The target is an ABM domain-containing protein from the Terrabacteria group.

Target sequence: MPQEKMPQVSDKELMMSNTLMIQPKYREEFLMELREILPQARRLEACISLEVGEVADQPGMFVLSERWRNGNEYLNEILQLPFYQRYLERSKPFYAVPRAVLVLTSI

Starting nanobody, numbered sequentially: QWQLVESGGGLVQAGGSLRLSCTASGFTVSDYRMGWYRQTAGNEREWVAFISSGGSTFYADSVKGRFTISRDNAKNTVYLQMNSLKPEDTAVYYCAALDFSTLEYSWGQGTPVTVSS

A model of the two together, with the target as the first chain:
Amino acid sequence: MPQEKMPQVSDKELMMSNTLMIQPKYREEFLMELREILPQARRLEACISLEVGEVADQPGMFVLSERWRNGNEYLNEILQLPFYQRYLERSKPFYAVPRAVLVLTSI
Amino acid sequence: QWQLVESGGGLVQAGGSLRLSCTASGFTVSDYRMGWYRQTAGNEREWVAFISSGGSTFYADSVKGRFTISRDNAKNTVYLQMNSLKPEDTAVYYCAALDFSTLEYSWGQGTPVTVSS
Repeated sequence: MPQEKMPQVSDKELMMSNTLMIQPKYREEFLMELREILPQARRLEACISLEVGEVADQPGMFVLSERWRNGNEYLNEILQLPFYQRYLERSKPFYAVPRAVLVLTSI
Repeated sequence: QWQLVESGGGLVQAGGSLRLSCTASGFTVSDYRMGWYRQTAGNEREWVAFISSGGSTFYADSVKGRFTISRDNAKNTVYLQMNSLKPEDTAVYYCAALDFSTLEYSWGQGTPVTVSS
């Protein structure tokens, strides 16, 4: 039975990495959604940093590096914002596989 | 298909207690972040309490010390024990589960709680 569904998150800063695998036929549509959400998310006071890149020589594979000031705030409140929910709903059909999320401990 | 069914809401006098239940089907509650939100008319949902897959619990400041979230894995059920209820606790209470692969919450239908003075 897999037990990798939910990493431990607290009221401390959240540092995480997301790897997204986008179906090739939806890459351009996904980029449109991504470019719409990024400025909105970056403007939030809760967002410390949010960077995204496409893996060199692997079109459709994206890695996001995210830092949020409070992990519970992110999960409980930020994810519930209408623009964030809209992004999640619109982008869901584009994924080739489920996202790979790593919650990181800051050194 | 994930489903969440809340029960246990109702009318209670200030200072009283209620226990809300949320029974899940289609997934195992101990694998996910589970929680309770509440909503009053014309306002956004606000989080109340949650329990991590590892069993850690967290509470909003407005309910800390009065509410307790717990789970019974054998019944696939999450509970919210609400003590020392106040009129400002009046709301519709929703059970929620987070799927980290989509970052989406699944919601129950809601169970209304009214606290009279």

All structures and effects on binding described here are computed predictions, not measurements.

Problem: What does the binder replacement F58→Y, in CDR2, do?

Solution: Predicted affinity holds steady. Phenylalanine only grazes target S10, D11 and N72, while tyrosine rests against N72 without evident benefit. The parent sequence, the best so far, stays.

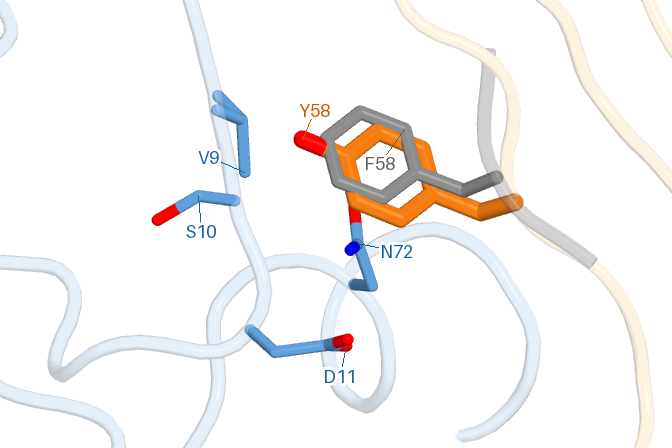
F58→Y, with the old side chain gray, the new one orange, and target S10, D11 and N72 blue. Throughout, dashed lines are the polar contacts of just the one model drawn; only those that persist from model to model count as bonds in the text.

Problem: What follows from S52→L in CDR2 with F100→Q in CDR3?

Solution: Predicted affinity falls, and both are dropped. S52 has no consistent partner, but F100 lies against target P7, V101 and V103. Polar glutamine may suit that hydrophobic patch poorly, though the variant cannot be placed reliably and either replacement could be responsible.

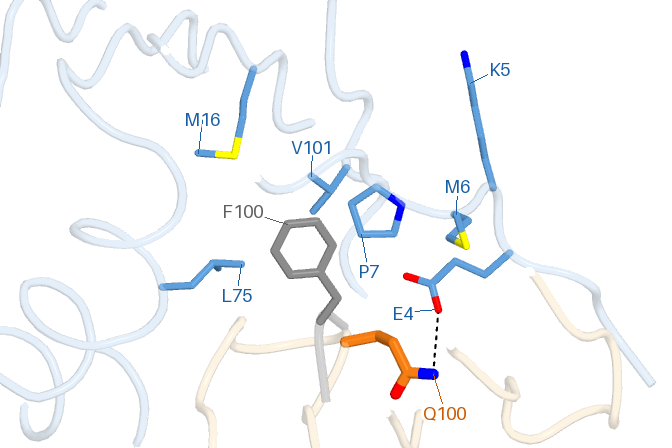
F100→Q near target P7, M16, L75 and V101.

Problem: How does R33→F in CDR1 fare?

Solution: The modelled interaction gets much weaker, so arginine stays. It hydrogen-bonds to target N72 and N76 and leans on M6 and L75. Phenylalanine cannot make those bonds, a plausible cause, although its own placement is uncertain.

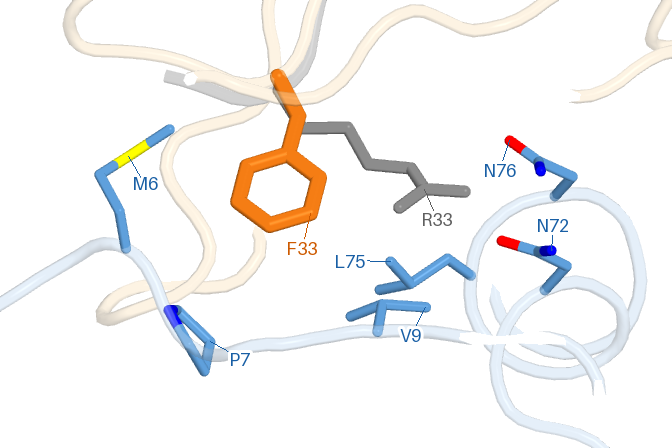
R33→F among target M6, N72, L75 and N76.

Problem: What about R33→K together with L103→K in CDR3?

Solution: Predicted affinity decreases sharply, and neither is kept. No dependable pose emerges. Lysine retains arginine's charge without its branched hydrogen-bonding head, while L103→K puts a charge where leucine meets target L79 and R99. Either could matter.

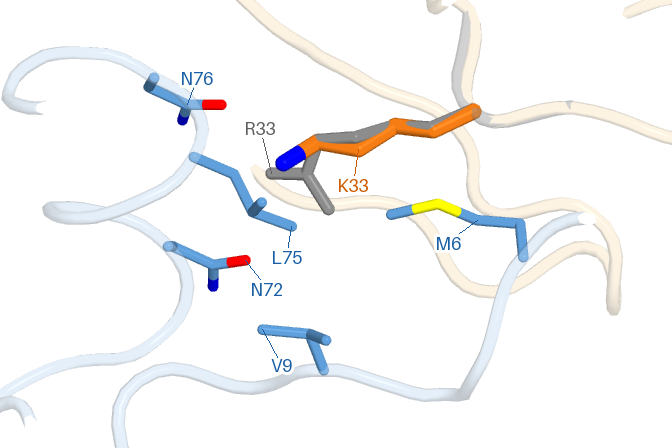
R33→K, laid onto the earlier design's pose, near target N72, L75 and N76.

Problem: This step combines F58→Y with F100→L and S101→W in CDR3. What happens?

Solution: Predicted affinity rises, and this becomes the parent sequence. Binder L100 keeps target P7 and trades V101 and V103 for M6, V9 and L75. Where serine skimmed target R99, tryptophan covers M6 and P7, and its backbone hydrogen-bonds to that of target V101. Binder Y58 meets target D11 and N72.

Elsewhere, binder Y32, S53 and T102 gain contacts with target M6, Q8 and R99 respectively, while binder L103 leaves target L79. Better burial of the target's nonpolar M6 and P7 may explain the gain, but no single replacement can claim it.

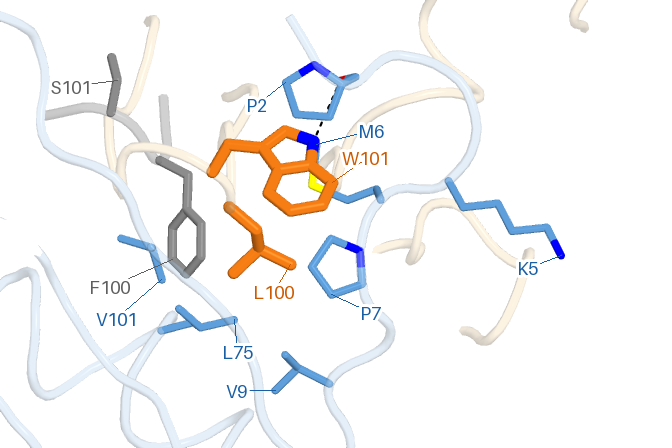
F100→L and S101→W beside target M6, P7, V9, L75 and V101.

Problem: Does Y32→V in CDR1 matter?

Solution: It is predicted to be harmless, though no improvement, and is not kept. Both side chains touch target M6, so the ring seems dispensable.

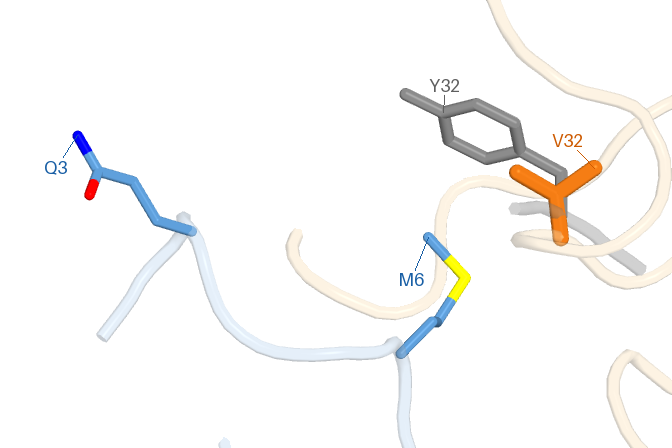
Y32→V beside target Q3 and M6.

Problem: What does a negative charge do at L100→E?

Solution: Predicted affinity falls steeply, so leucine remains. It nestles among target M6, P7, V9 and L75, whereas glutamate hardly reaches L75. Burying a charge there is probably costly. Other contacts go too, including the bond from binder R33 to target N76.

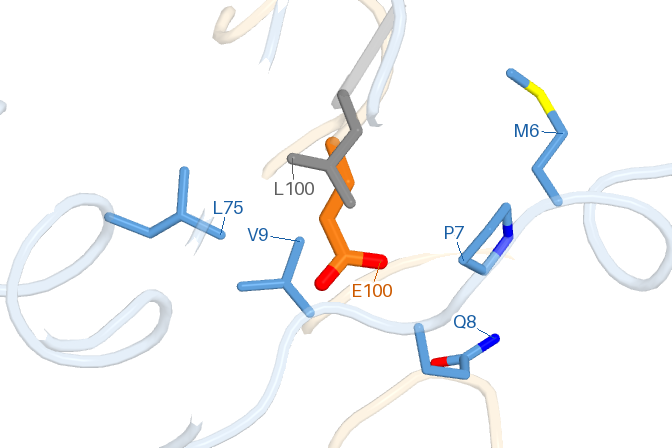
L100→E among target M6, P7, V9 and L75.

Problem: What comes of S53→N in CDR2?

Solution: The modelled interaction is about as strong, and serine stays. Asparagine preserves the hydrogen bond to target Q8 and adds one to the M6 backbone. Losses elsewhere, including the bond between binder T102 and target R99, may offset it.

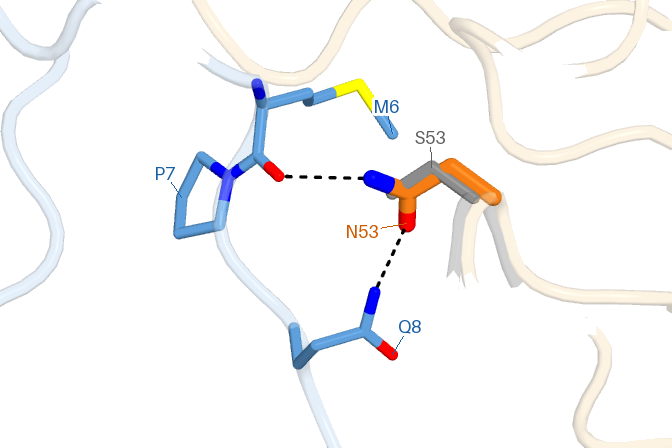
S53→N beside target M6, P7 and Q8.

Problem: Suppose R33→Q accompanies W101→V and Y105→H in CDR3. What then?

Solution: The trio is predicted to be very harmful and is discarded. It alters the arginine bonded to target N72 and N76, the tryptophan over target M6 and P7, and the tyrosine bonded to the backbone of target L75. The pose is unreliable, and the blame cannot be divided.

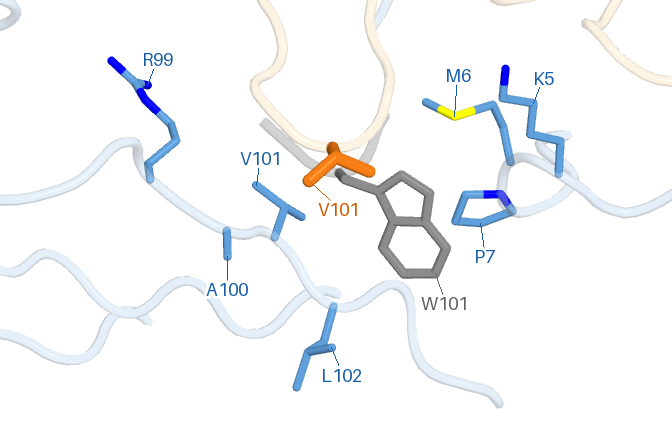
W101→V near target M6, P7 and V101.

Problem: How do two added aromatics, R33→W and the CDR2 replacement G54→F, fare?

Solution: Predicted affinity decreases greatly, and the parent sequence stands. Tryptophan is unlikely to reproduce arginine's bonds, and bulk in place of glycine may disturb its backbone bond to target Q8. Without a trustworthy structure, both ideas are conjecture.

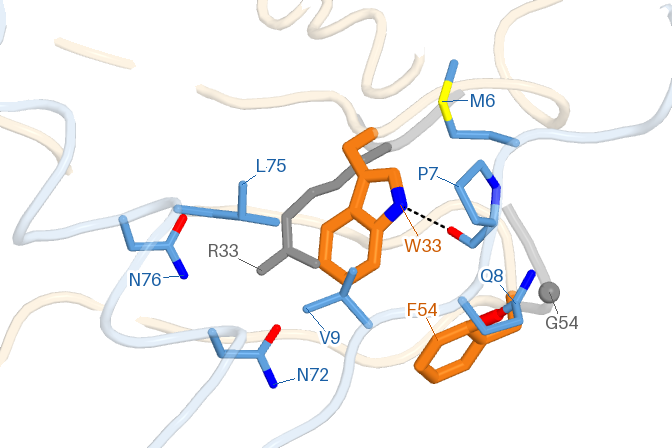
R33→W and G54→F near target Q8, N72 and N76.

Problem: What is the effect of D31→R in CDR1 with Y105→F?

Solution: Predicted affinity hardly moves, and neither is adopted. Aspartate only brushes target M6, while arginine bonds to the Q3 backbone. Phenylalanine, lacking a hydroxyl, exchanges the bond to target L75 for nonpolar contact with L79. Binder S52 also loses its bond to target Q8, so gains and losses may cancel.

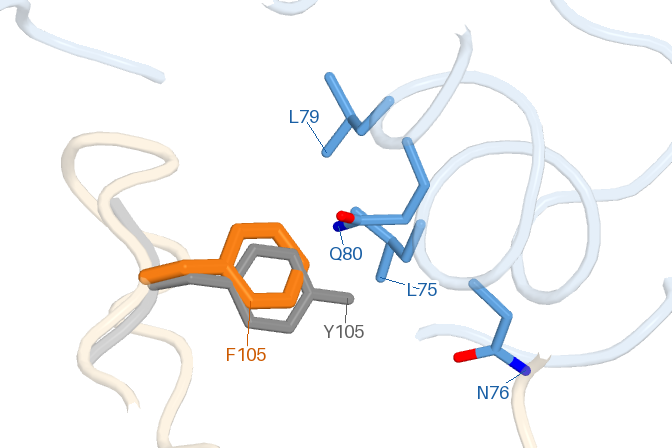
Y105→F beside target L75, L79 and Q80.

Problem: And D31→K alone?

Solution: The modelled interaction is essentially unchanged, so aspartate stays. Lysine forms a new salt bridge with target E4, but such pairs often gain little when water competes for them.

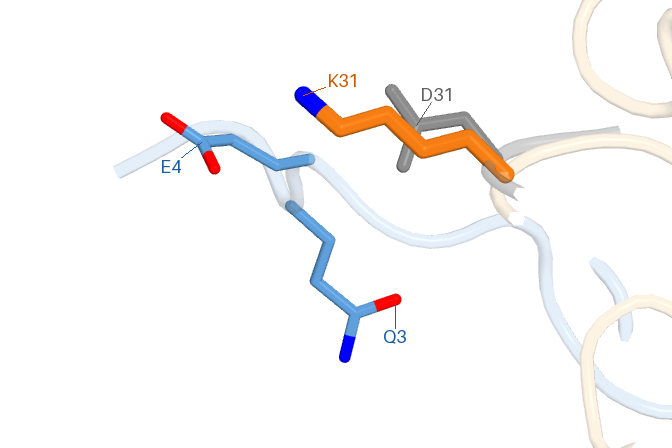
D31→K beside target Q3 and E4.

Problem: What happens when F50→V shrinks a CDR2 side chain?

Solution: Predicted affinity increases, and valine enters the parent sequence. Phenylalanine presses on target N72 and N76; valine scarcely reaches N76, and binder Y58 gains target S10. The contacts do not clearly explain the gain, though the ring may have crowded these polar residues.

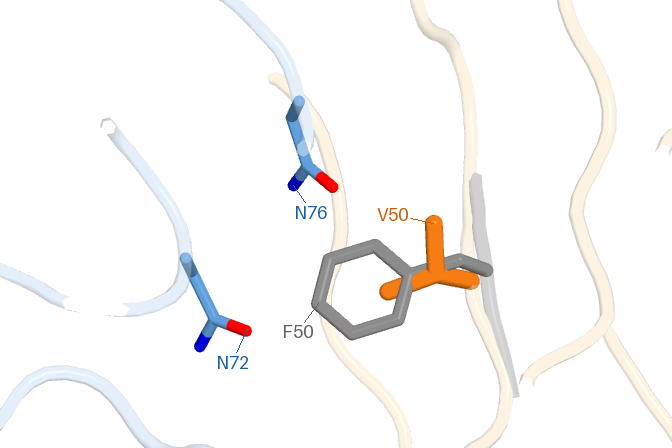
F50→V beside target N72 and N76.

Problem: Where does R33→H with W101→S lead?

Solution: The modelled interaction gets far weaker, and both are rejected. Histidine still touches target L75 but loses the bonds to N72 and N76. Serine keeps the backbone bond to target V101 but gives up Q3, M6 and P7. Both losses could contribute.

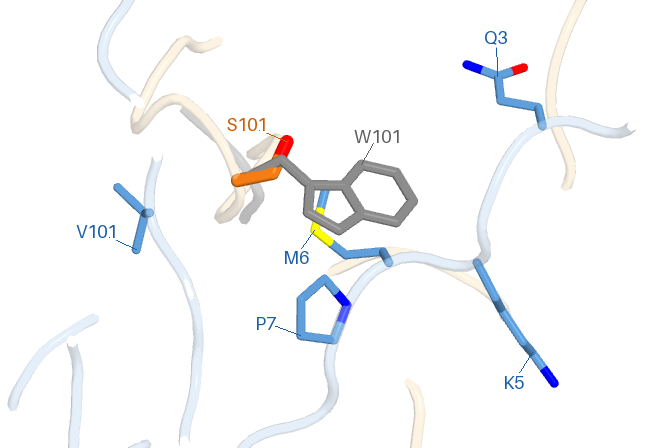
W101→S near target Q3, M6, P7 and V101.

Problem: This step pairs L100→I with Y105→F. What is the result?

Solution: Predicted affinity rises, and both join the parent sequence. Isoleucine retains target M6, P7 and L75 while releasing V9, and phenylalanine again swaps the bond to target L75 for contact with L79. Isoleucine's shape may fit better, but neither replacement is tested alone.

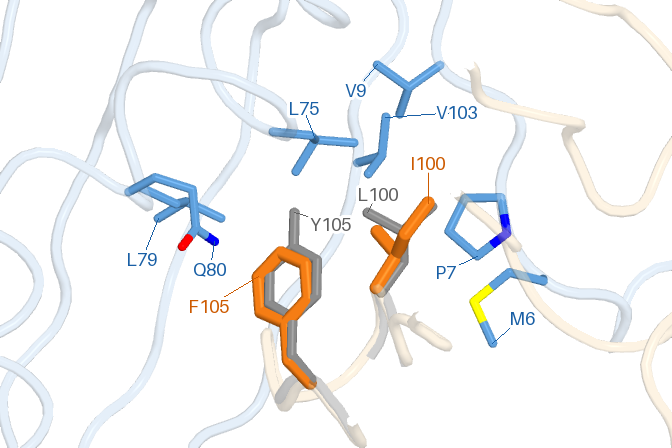
L100→I and Y105→F near target M6, P7, L75 and L79.

Problem: What if I100→F restores the starting residue?

Solution: Predicted affinity falls sharply, so isoleucine stays. The ring keeps isoleucine's partners and adds target M16, V101 and V103. However, binder R33 loses a bond to the backbone of target V9, and binder S52 and S53 lose theirs to target Q8. The extra bulk probably displaces this target loop.

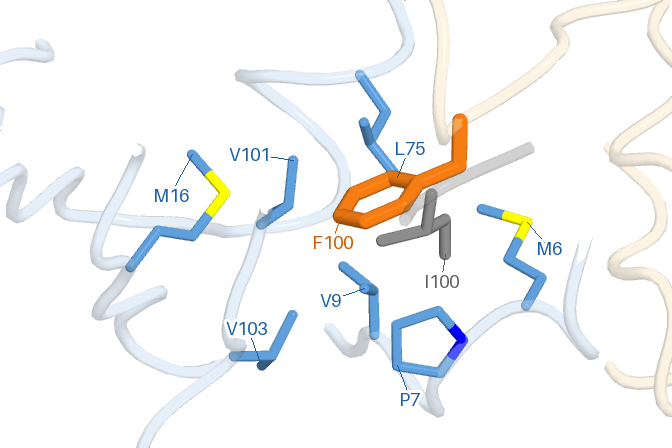
I100→F among target M6, P7, M16, L75, V101 and V103.

Problem: What does removing a CDR3 charge with D99→N do?

Solution: It is predicted to be harmless but unhelpful, and is left out. Asparagine sits more fully against target M6, while bonds from binder R33 and G54 to target V9 and Q8 disappear, perhaps an even trade.

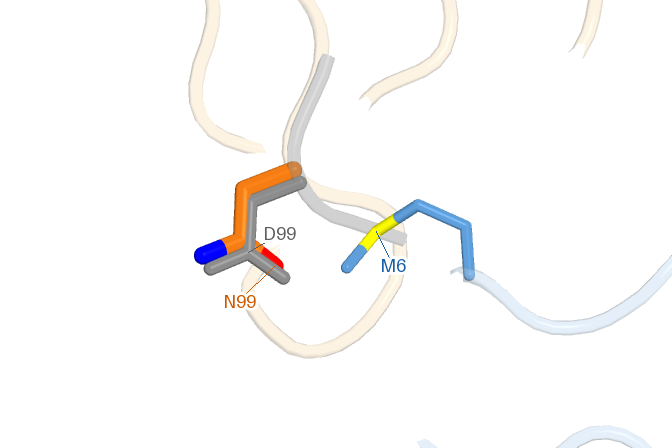
D99→N beside target M6.

Problem: How does R33→H behave by itself?

Solution: The modelled interaction gets much weaker, and arginine is retained. Histidine keeps target L75 and N76 but not the bonds to N72 and the V9 backbone. Binder S52 and G54 also let go of target Q8. Histidine appears too short to bridge the target's helix and loop.

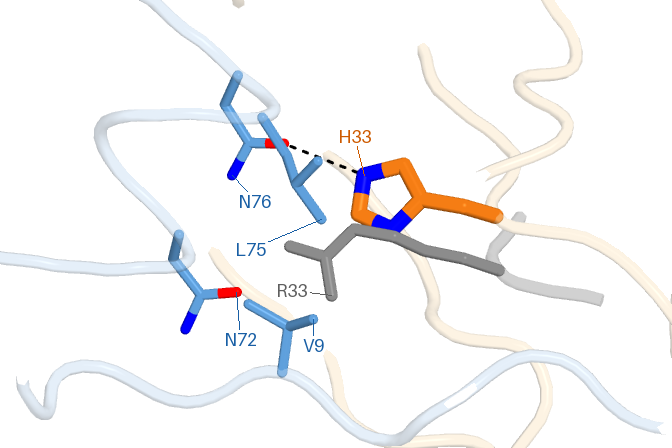
R33→H among target V9, N72, L75 and N76.

Problem: What about R33→M with E104→D in CDR3?

Solution: Predicted affinity decreases steeply, and neither is carried forward. Binder E104 only skirts target K92 and P98, so methionine's inability to supply arginine's hydrogen bonds is the likelier cause, though no credible pose confirms it.

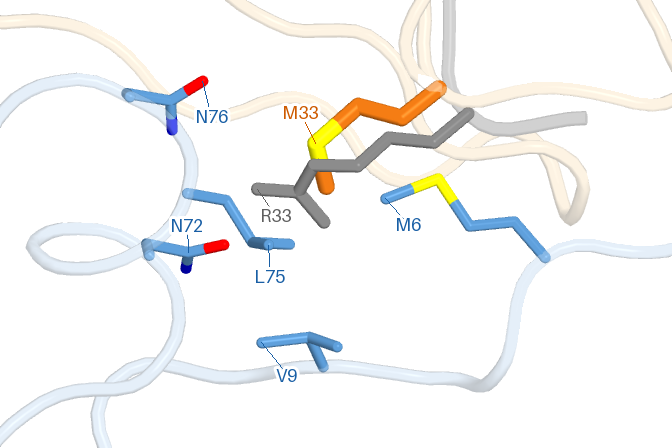
R33→M near target V9, N72, L75 and N76.

The best design carries F50→V, F58→Y, F100→I, S101→W and Y105→F. Its predicted affinity is far above the starting nanobody's, and its interface is modelled with confidence.

Final sequence: QWQLVESGGGLVQAGGSLRLSCTASGFTVSDYRMGWYRQTAGNEREWVAVISSGGSTYYADSVKGRFTISRDNAKNTVYLQMNSLKPEDTAVYYCAALDIWTLEFSWGQGTPVTVSS

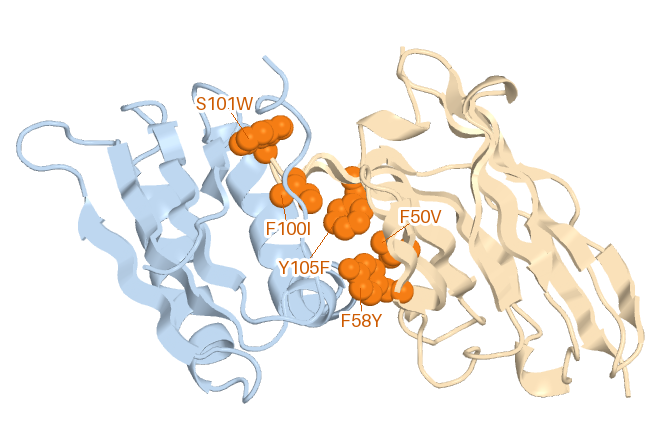
The final complex, with the target pale blue, the binder pale orange and side chains that differ from the start as orange spheres.

What, then, does this target want? Above all, the predictions favor arginine at binder position 33, bonding to target N72, N76 and the V9 backbone. Every variant without it fares far worse. They also favor a medium-sized aliphatic residue at binder position 100 beside tryptophan at 101, together covering target M6 and P7, and valine over phenylalanine at binder position 50.

Around this core, binder S52, S53 and G54 hydrogen-bond to target Q8. Binder Y58 meets target S10, D11 and N72, and binder F105 meets target L79, although neither replacement is shown to help alone. New polar contacts from binder positions 31 and 53 bring no clear predicted gain. The things to avoid are a negative charge at binder position 100 and, in the improved interface, a ring there, which adds contact at the expense of hydrogen bonds to target Q8 and V9.